Student: The target is a restriction alleviation protein of the Lar family, from Maricaulaceae, possibly one domain of it. The binder is a 94-residue minibinder.
Target sequence: MTIEEFKYMLPCPICGGQFQCGPHRYEGHTLDVYRVHVCGGCELGNHDGWGREHEAKLIALCERNGESIPERLPNGLLPFNPPRRRG
Starting binder sequence: QNHAAKAVRKSKSGKKMMKAMQNMSVDELKKMSGSDRRAYTILMMQIGDTLGVKEKDRKRLDKILDRIGDGEDLEKLVKQYKKLVAKVKKELFQ

Student: Where does the binder sit, and how are the effects judged?

Tutor: Nothing here is measured in a lab: the structures are modelled, and each effect is called from how a structure prediction model scores the interface. In the starting model, helices 2 and 4 of the binder do most of the touching. They cover the target's strand residues Tyr8 to Pro11 and Arg35 to His37, with the loop residues Phe6 and Lys7 nearby. Helix 4 also brings the binder's Arg38 to the target's Asp32 in a salt bridge. Along the edge, the binder's Asp66 and Asp70, in helix 5, pair with the target's Arg35 and Arg84. The starting design is the first current lead.

Student: For my report I need a short answer: what is the expected effect on binding of leucine in place of Lys16, methionine in place of Lys19, asparagine in place of Gln46 and valine in place of Thr50, all together?

Tutor: Expected to enhance binding, plainly, so this variant becomes the current lead. Leu16 stays against the target's Tyr8 but gives up Lys16's hydrogen bond to the backbone of Lys7. Met19 loses the old contact with Phe6, and Val50 keeps Pro11 but not Leu10. At position 46, Gln46 lay on Leu10, Pro13 and His37 and bonded to the backbone of His37; Asn46 bonds to the backbone of both Arg35 and His37 and rests on Val36. That extra polar bond may contribute, but four substitutions arrive together and none can take the credit.

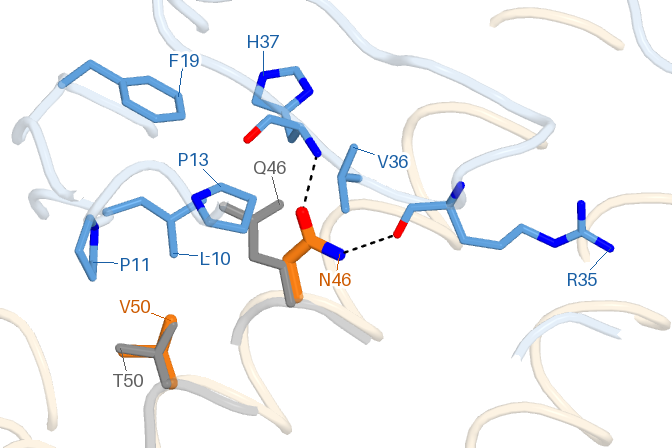
Asparagine in place of Gln46 and valine in place of Thr50, near the target's Leu10, Pro11, Val36 and His37; old side chains are gray, new ones orange and target residues blue. Only one of the repeated predictions is pictured each time, with dashes for its possible hydrogen bonds; the text goes by what most predictions agree on, which may be fewer bonds.

Student: What is the expected affinity change for the variant with arginine in place of Lys12, phenylalanine in place of Leu16, glutamate in place of Met45 and serine in place of Asp66?

Tutor: A large predicted decrease; the current lead stays. Position 12 has no steady target contact before or after. Phe16 keeps Tyr8 and adds the target's Phe6. Glu45 forms a salt bridge with the target's Arg35, where Met45 only packed, while Ser66 loses the bridge Asp66 made to that same arginine. Ile42 also loses Asp32. The new charge pair apparently doesn't make up for the other changes, though the group can't show which substitution does the damage.

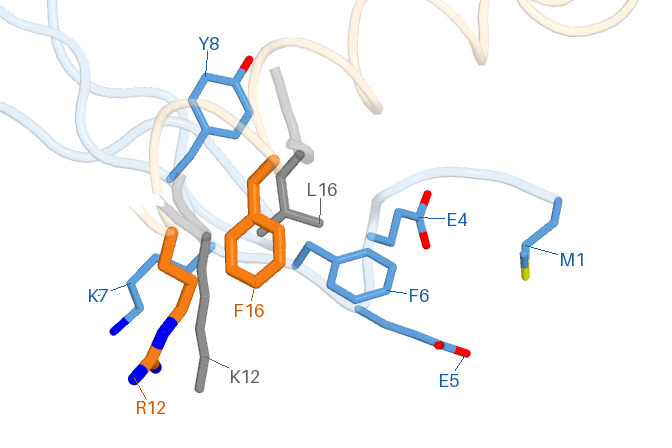
Phenylalanine in place of Leu16 and arginine in place of Lys12, with the target's Phe6, Lys7 and Tyr8.

Student: Does tyrosine in place of Asp66, alone on the current lead, help or hurt?

Tutor: It hurts, and the predicted loss is large, so the lead is unchanged. Asp66 holds the target's Arg35 in a salt bridge. Tyr66 lies against Arg35 and Arg84 and hydrogen-bonds to Arg84, so it is hardly idle. Yet the bridge is gone, and so is the one between the binder's Arg38 and the target's Asp32. The likely reason is charge: a neutral ring can't replace a negative group beside two arginines.

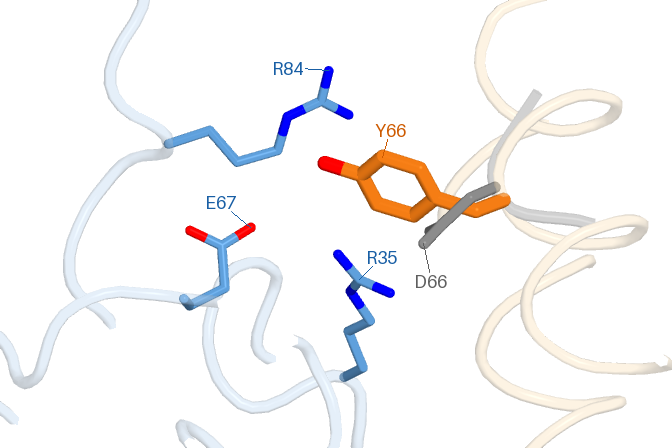
Tyrosine in place of Asp66, beside the target's Arg35 and Arg84.

Student: Characterise the effect on binding of tyrosine in place of Arg38.

Tutor: Unfavourable: predicted binding suffers heavily, and this variant is dropped. Arg38 pairs with the target's Asp32 while sitting close to two like charges, Arg35 and Arg84. Tyr38 removes that crowding and packs on Thr30 and Arg84, but it carries no positive charge for Asp32, which probably matters more. Nearby, Ile42 loses Asp32, Met45 loses Arg35, and Asn46 loses its bond to the backbone of Arg35.

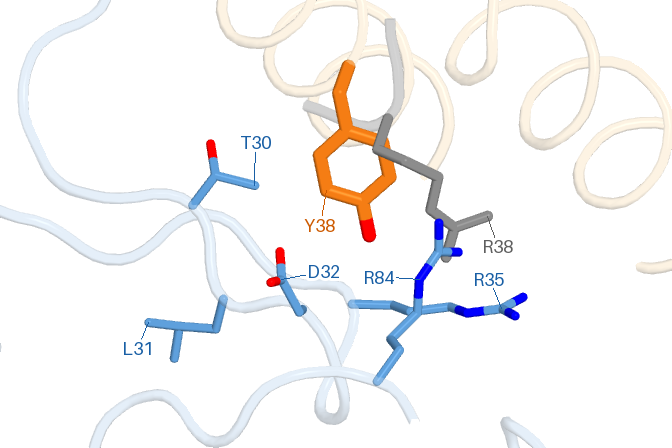
Tyrosine in place of Arg38, with the target's Thr30, Asp32, Arg35 and Arg84.

Student: For the report again: what is the expected effect of asparagine in place of Ser13, proline in place of Ala20, leucine in place of Val50 and glutamate in place of Arg58?

Tutor: Expected to diminish binding, by a large margin; the lead stands. Ser13's hydrogen bond to the backbone of the target's Met9 disappears, and Asn13 finds no steady contact. Pro20 nearly loses Tyr8, which Ala20 packed against. Leu50 still rests on Pro11, and Glu58 hardly meets Arg64 despite its opposite charge. Proline tends to disrupt helices, and position 20 is in one, so it is a natural suspect, but the variant doesn't isolate it.

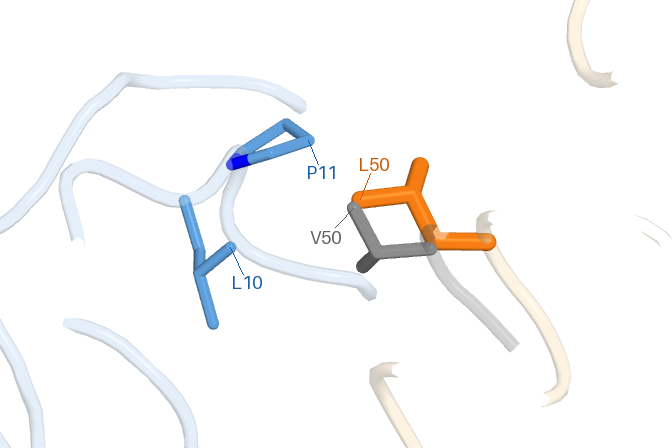
Leucine in place of Val50, near the target's Leu10 and Pro11.

Student: What is the expected affinity change for the variant with lysine in place of Arg38? The positive charge is kept this time.

Tutor: A decrease, again predicted to be large, so Arg38 stays in the lead. Lys38 makes no steady contact with the target: the salt bridge to Asp32 is lost, and Ile42 lets go of Asp32 too. Positive charge alone seems not to be enough here; arginine's larger charged group may be what keeps the pairing.

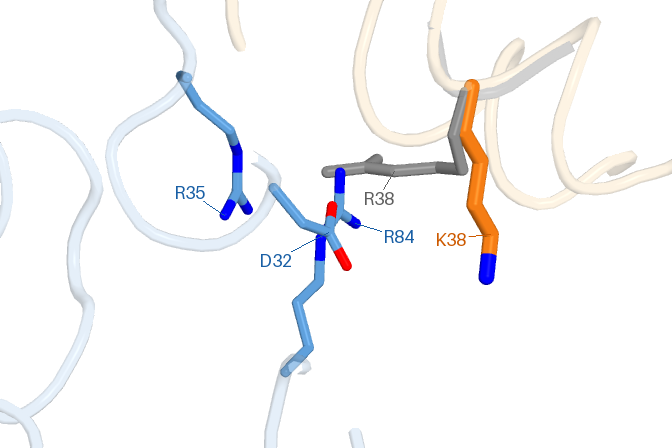
Lysine in place of Arg38, with the target's Asp32, Arg35 and Arg84.

Student: Does the combination of isoleucine in place of Leu16, methionine in place of Ile42, phenylalanine in place of Leu43 and asparagine in place of Asp66 help or hurt?

Tutor: It hurts, with a large predicted loss, and the lead is kept. In the lead, Leu16 packs on the target's Tyr8, Ile42 on Thr30, Asp32, Arg35 and Val36, and Leu43 on Tyr26 and His37, while Asp66 bridges to Arg35. In this variant the model can't place the binder reliably, so there are no new contacts to interpret. The cause stays open, as does each substitution's share.

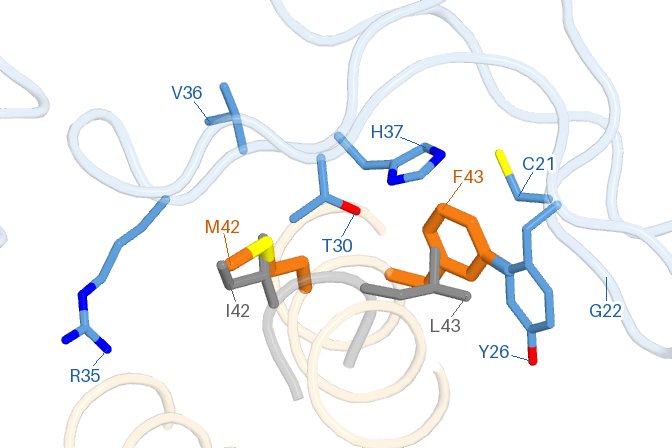
Methionine in place of Ile42 and phenylalanine in place of Leu43, around the target's Tyr26, Thr30, Val36 and His37.

Student: Characterise the effect of leucine in place of Arg38.

Tutor: Unfavourable: a large loss of binding is predicted, and the lead doesn't change. Leu38 only grazes the target's Asp32 and Arg84, where Arg38 had its salt bridge. The edge rearranges as well: the binder's Asp66 now pairs with Arg84, while Asp70 loses that partner. An uncharged, greasy side chain has nothing to offer Asp32's charge, which fits the result.

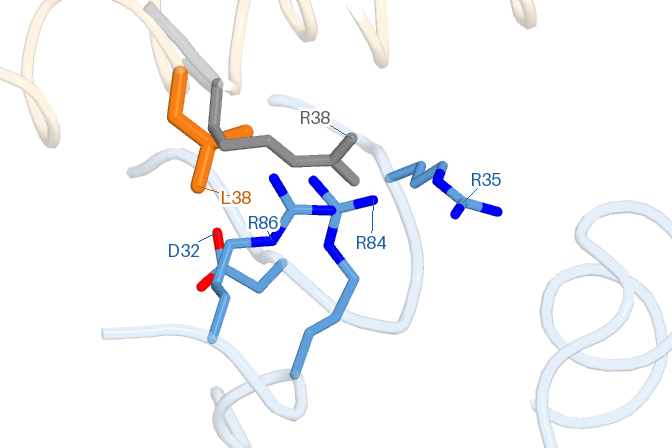
Leucine in place of Arg38, with the target's Asp32, Arg35, Arg84 and Arg86.

Student: In short, what is the expected effect on binding of methionine in place of Asn46?

Tutor: Expected to diminish binding strongly; Asn46 remains in the lead. Met46 gains greasy contact, covering the target's Leu10, Pro13, Val36 and His37. What it can't do is keep the two side-chain hydrogen bonds to the backbone of Arg35 and His37. Ile42 also loses Asp32. The inference is that polar bonding counts for more at this spot than extra packing.

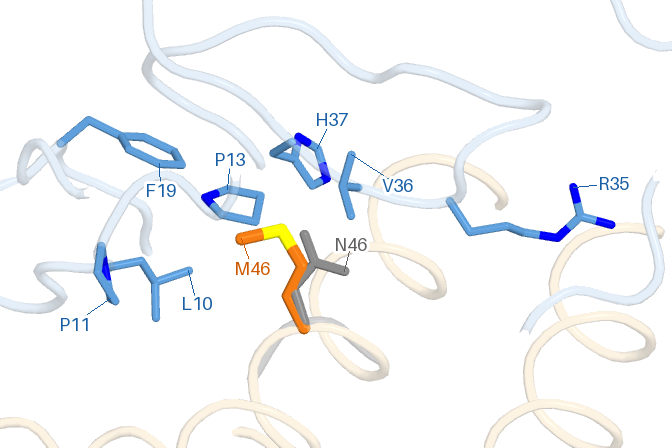
Methionine in place of Asn46, near the target's Leu10, Pro13, Val36 and His37.

Student: What is the expected affinity change for the tryptophan in place of Asp70 variant?

Tutor: A large decrease, as predicted, so the lead holds. Asp70 pairs with the target's Arg84; Trp70 packs on Arg86 instead. Asp66 picks up a bridge to Arg84, but Arg38 loses its bridge to Asp32. As at position 66, giving up a negative charge among the target's arginines is the probable cost, and a large aromatic ring doesn't repay it.

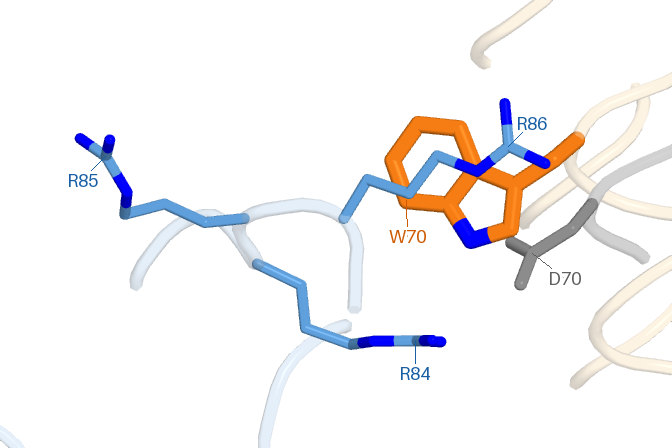
Tryptophan in place of Asp70, beside the target's Arg84 and Arg86.

Student: Does isoleucine in place of Leu43 help or hurt?

Tutor: It helps, plainly, by the prediction, and this variant becomes the current lead. Ile43 touches the same target residues as Leu43 did, Tyr26 and His37. The one listed gain is elsewhere, where the binder's Ala20 now reaches Phe6. The two side chains are equally greasy and the same size, so the contacts leave most of the improvement unexplained.

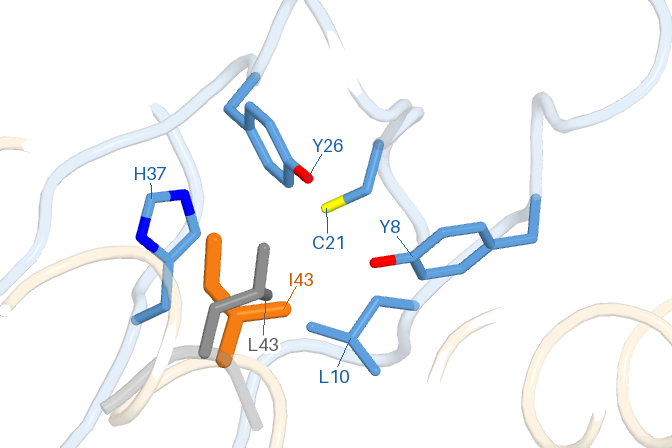
Isoleucine in place of Leu43, with the target's Tyr26 and His37.

Student: Characterise the effect of glutamine in place of Asn46, now on the new lead.

Tutor: Unfavourable: binding is predicted to suffer, plainly though less than with methionine there. The lead stays. Gln46 keeps a hydrogen bond to the backbone of the target's His37 and packs on Pro13, Val36 and His37, but it loses the bond to the backbone of Arg35. Around it, Ile43 gains Leu10 and Phe19, while Met45 loses Arg35 and Asp49 loses its salt bridge with Arg64. Glutamine has the same polar group on a longer chain, so length probably decides whether both bonds can be held.

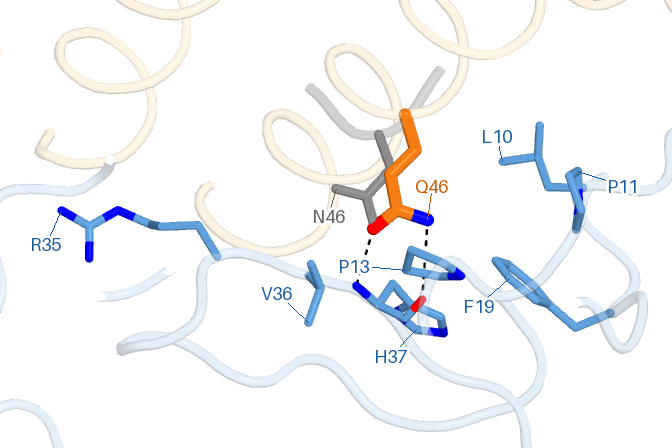
Glutamine in place of Asn46, with the target's Pro13, Arg35, Val36 and His37.

Student: For the report: what is the expected effect of asparagine in place of Ser13, this time by itself?

Tutor: Expected to enhance binding, plainly; it is carried forward as the current lead. Asn13 keeps the hydrogen bond Ser13 made to the backbone of the target's Met9 and also packs on Met9, as a larger polar side chain might. Met32 and Tyr40 of the binder pick up the target's Met1, while Met17 lets go of Leu10. In the earlier group of four, Asn13 found no steady contact, so its value seems to depend on what surrounds it.

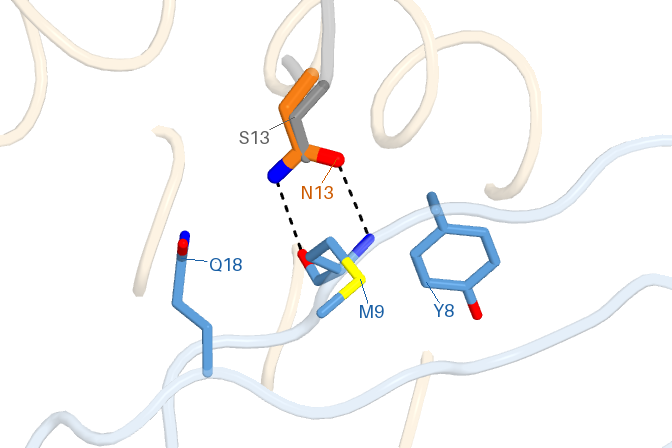
Asparagine in place of Ser13, with the target's Tyr8, Met9 and Gln18.

Student: What is the expected affinity change for the variant with tryptophan in place of Arg58? It would remove a like charge near the target's Arg64.

Tutor: A decrease, and a large one by prediction, so Arg58 stays. Trp58 still packs on Arg64, as Arg58 does, and the repulsion is gone. Two salt bridges even appear, from Glu55 to Arg64 and from Asp62 to Arg35. Against that, Arg38 loses Asp32, Leu16 loses Phe6 and Met32 loses Met1. The contacts at position 58 itself don't explain the fall; the broken Arg38 bridge may be part of it.

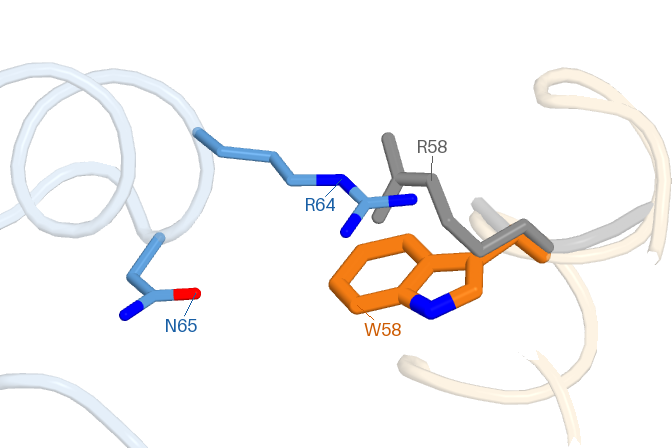
Tryptophan in place of Arg58, beside the target's Arg64.

Student: Does lysine in place of Met17 help or hurt?

Tutor: It hurts, with a large predicted loss, and the lead is unchanged. Met17 packs on the target's Tyr8 and Pro11. Lys17 leaves both, bonding to the backbone of Met9 and packing on Leu10. Asn13 then loses its packing on Met9, and Leu16 and Met32 lose Phe6 and Met1. A charged side chain is probably a poor substitute for a greasy one here, even with a new hydrogen bond.

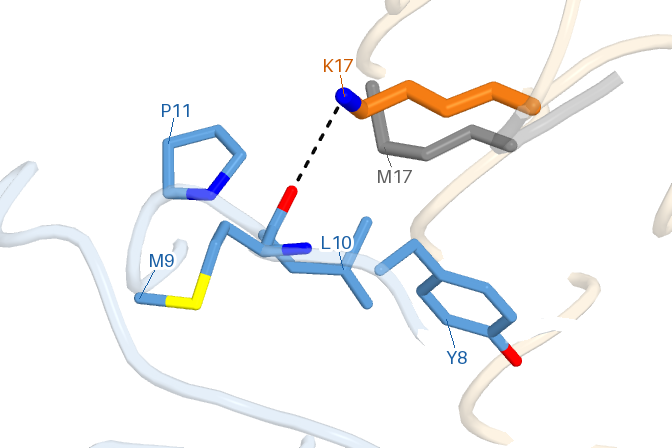
Lysine in place of Met17, with the target's Tyr8, Met9, Leu10 and Pro11.

Student: Characterise the effect of isoleucine in place of Asp36.

Tutor: Unfavourable: a plain loss of binding is predicted, and Asp36 is kept. Asp36 packs on the target's Met1, while Ile36 has no steady contact. Met32 and Tyr40 lose Met1 as well, and Arg64 changes partner from Asp49 to Glu55. The loosened grip on Met1 matches the drop, but why a greasier side chain should cause it isn't clear from the contacts.

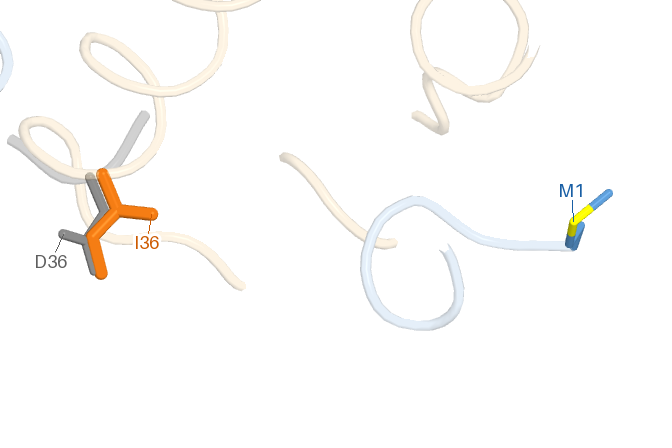
Isoleucine in place of Asp36, near the target's Met1.

Student: What, briefly, is the expected effect of threonine in place of Val50?

Tutor: Expected to have no real effect; the lead keeps Val50. Both side chains pack on the target's Pro11. They are close in size, so the added polar group seems to matter little at this position.

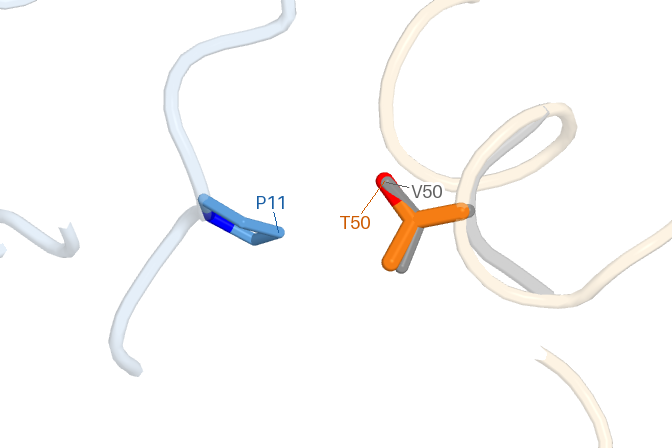
Threonine in place of Val50, against the target's Pro11.

Student: And the expected affinity change with valine in place of Asn23, isoleucine in place of Met24, isoleucine in place of Asn46 and glutamine in place of Arg58?

Tutor: A large predicted decrease, so the lead survives. Val23 firms up contact with the target's Ile3 and Phe6, and Ile24 has no steady contact. Ile46 packs on Leu10, Pro13 and His37 but loses both backbone hydrogen bonds, and Gln58 loses Arg64. Arg38's bridge to Asp32 goes too. The loss at 46 echoes the methionine result, though this group can't prove that it dominates.

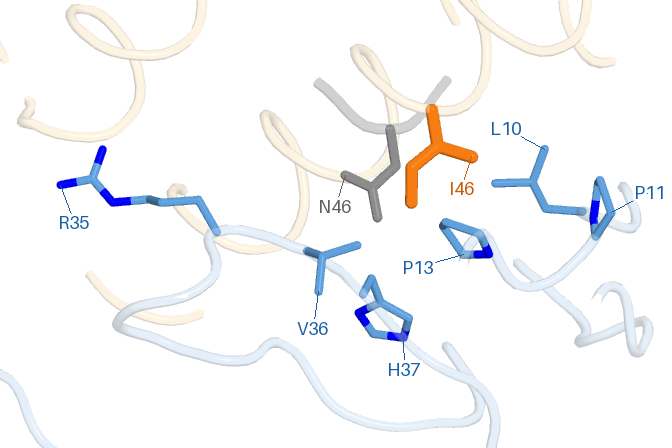
Isoleucine in place of Asn46, with the target's Leu10, Pro13, Arg35 and His37.

Student: Which design is the overall best, then?

Tutor: The lead that gained Asn13. Relative to the start it carries Asn13, Leu16, Met19, Ile43, Asn46 and Val50, and it is predicted to bind far better than the start. Whether it really binds is unknown.
Final binder sequence: QNHAAKAVRKSKNGKLMMMAMQNMSVDELKKMSGSDRRAYTIIMMNIGDVLGVKEKDRKRLDKILDRIGDGEDLEKLVKQYKKLVAKVKKELFQ

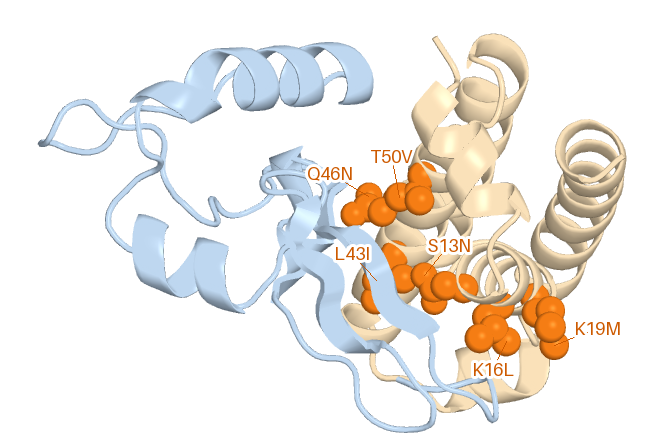
The whole final complex, target in pale blue and binder in pale orange, with the side chains that differ from the start as orange spheres.

Student: What does this target want from a binder?

Tutor: The predictions favor matching its charges first. Arginine at 38 faces the target's Asp32, and tyrosine, lysine and leucine all cost a great deal there. Aspartates at 66 and 70 answer the target's Arg35, Arg84 and Arg86; a large aromatic in place of either is strongly disfavored. Serine or asparagine at 66 also appeared in losing variants, but only within groups.

Next comes the polar link to the target's strand. Asparagine at 46 bonds to the backbone of Arg35 and His37. Glutamine is predicted to be worse and methionine much worse, so avoid trading those bonds for grease. Asparagine at 13 is favored over serine, beside Met9.

Greasy side chains suit the places between. Keep methionine at 17, over Tyr8 and Pro11, rather than lysine. Isoleucine is favored over leucine at 43, for reasons the contacts don't show. Valine and threonine look equivalent at 50. Leucine at 16 and methionine at 19 came in with a favorable group, so their own worth is unproven.

Finally, don't assume that removing a like charge or adding a greasy residue must help. Tryptophan at 58 and isoleucine at 36 are both predicted to weaken binding, and in both cases contacts elsewhere in the interface are lost.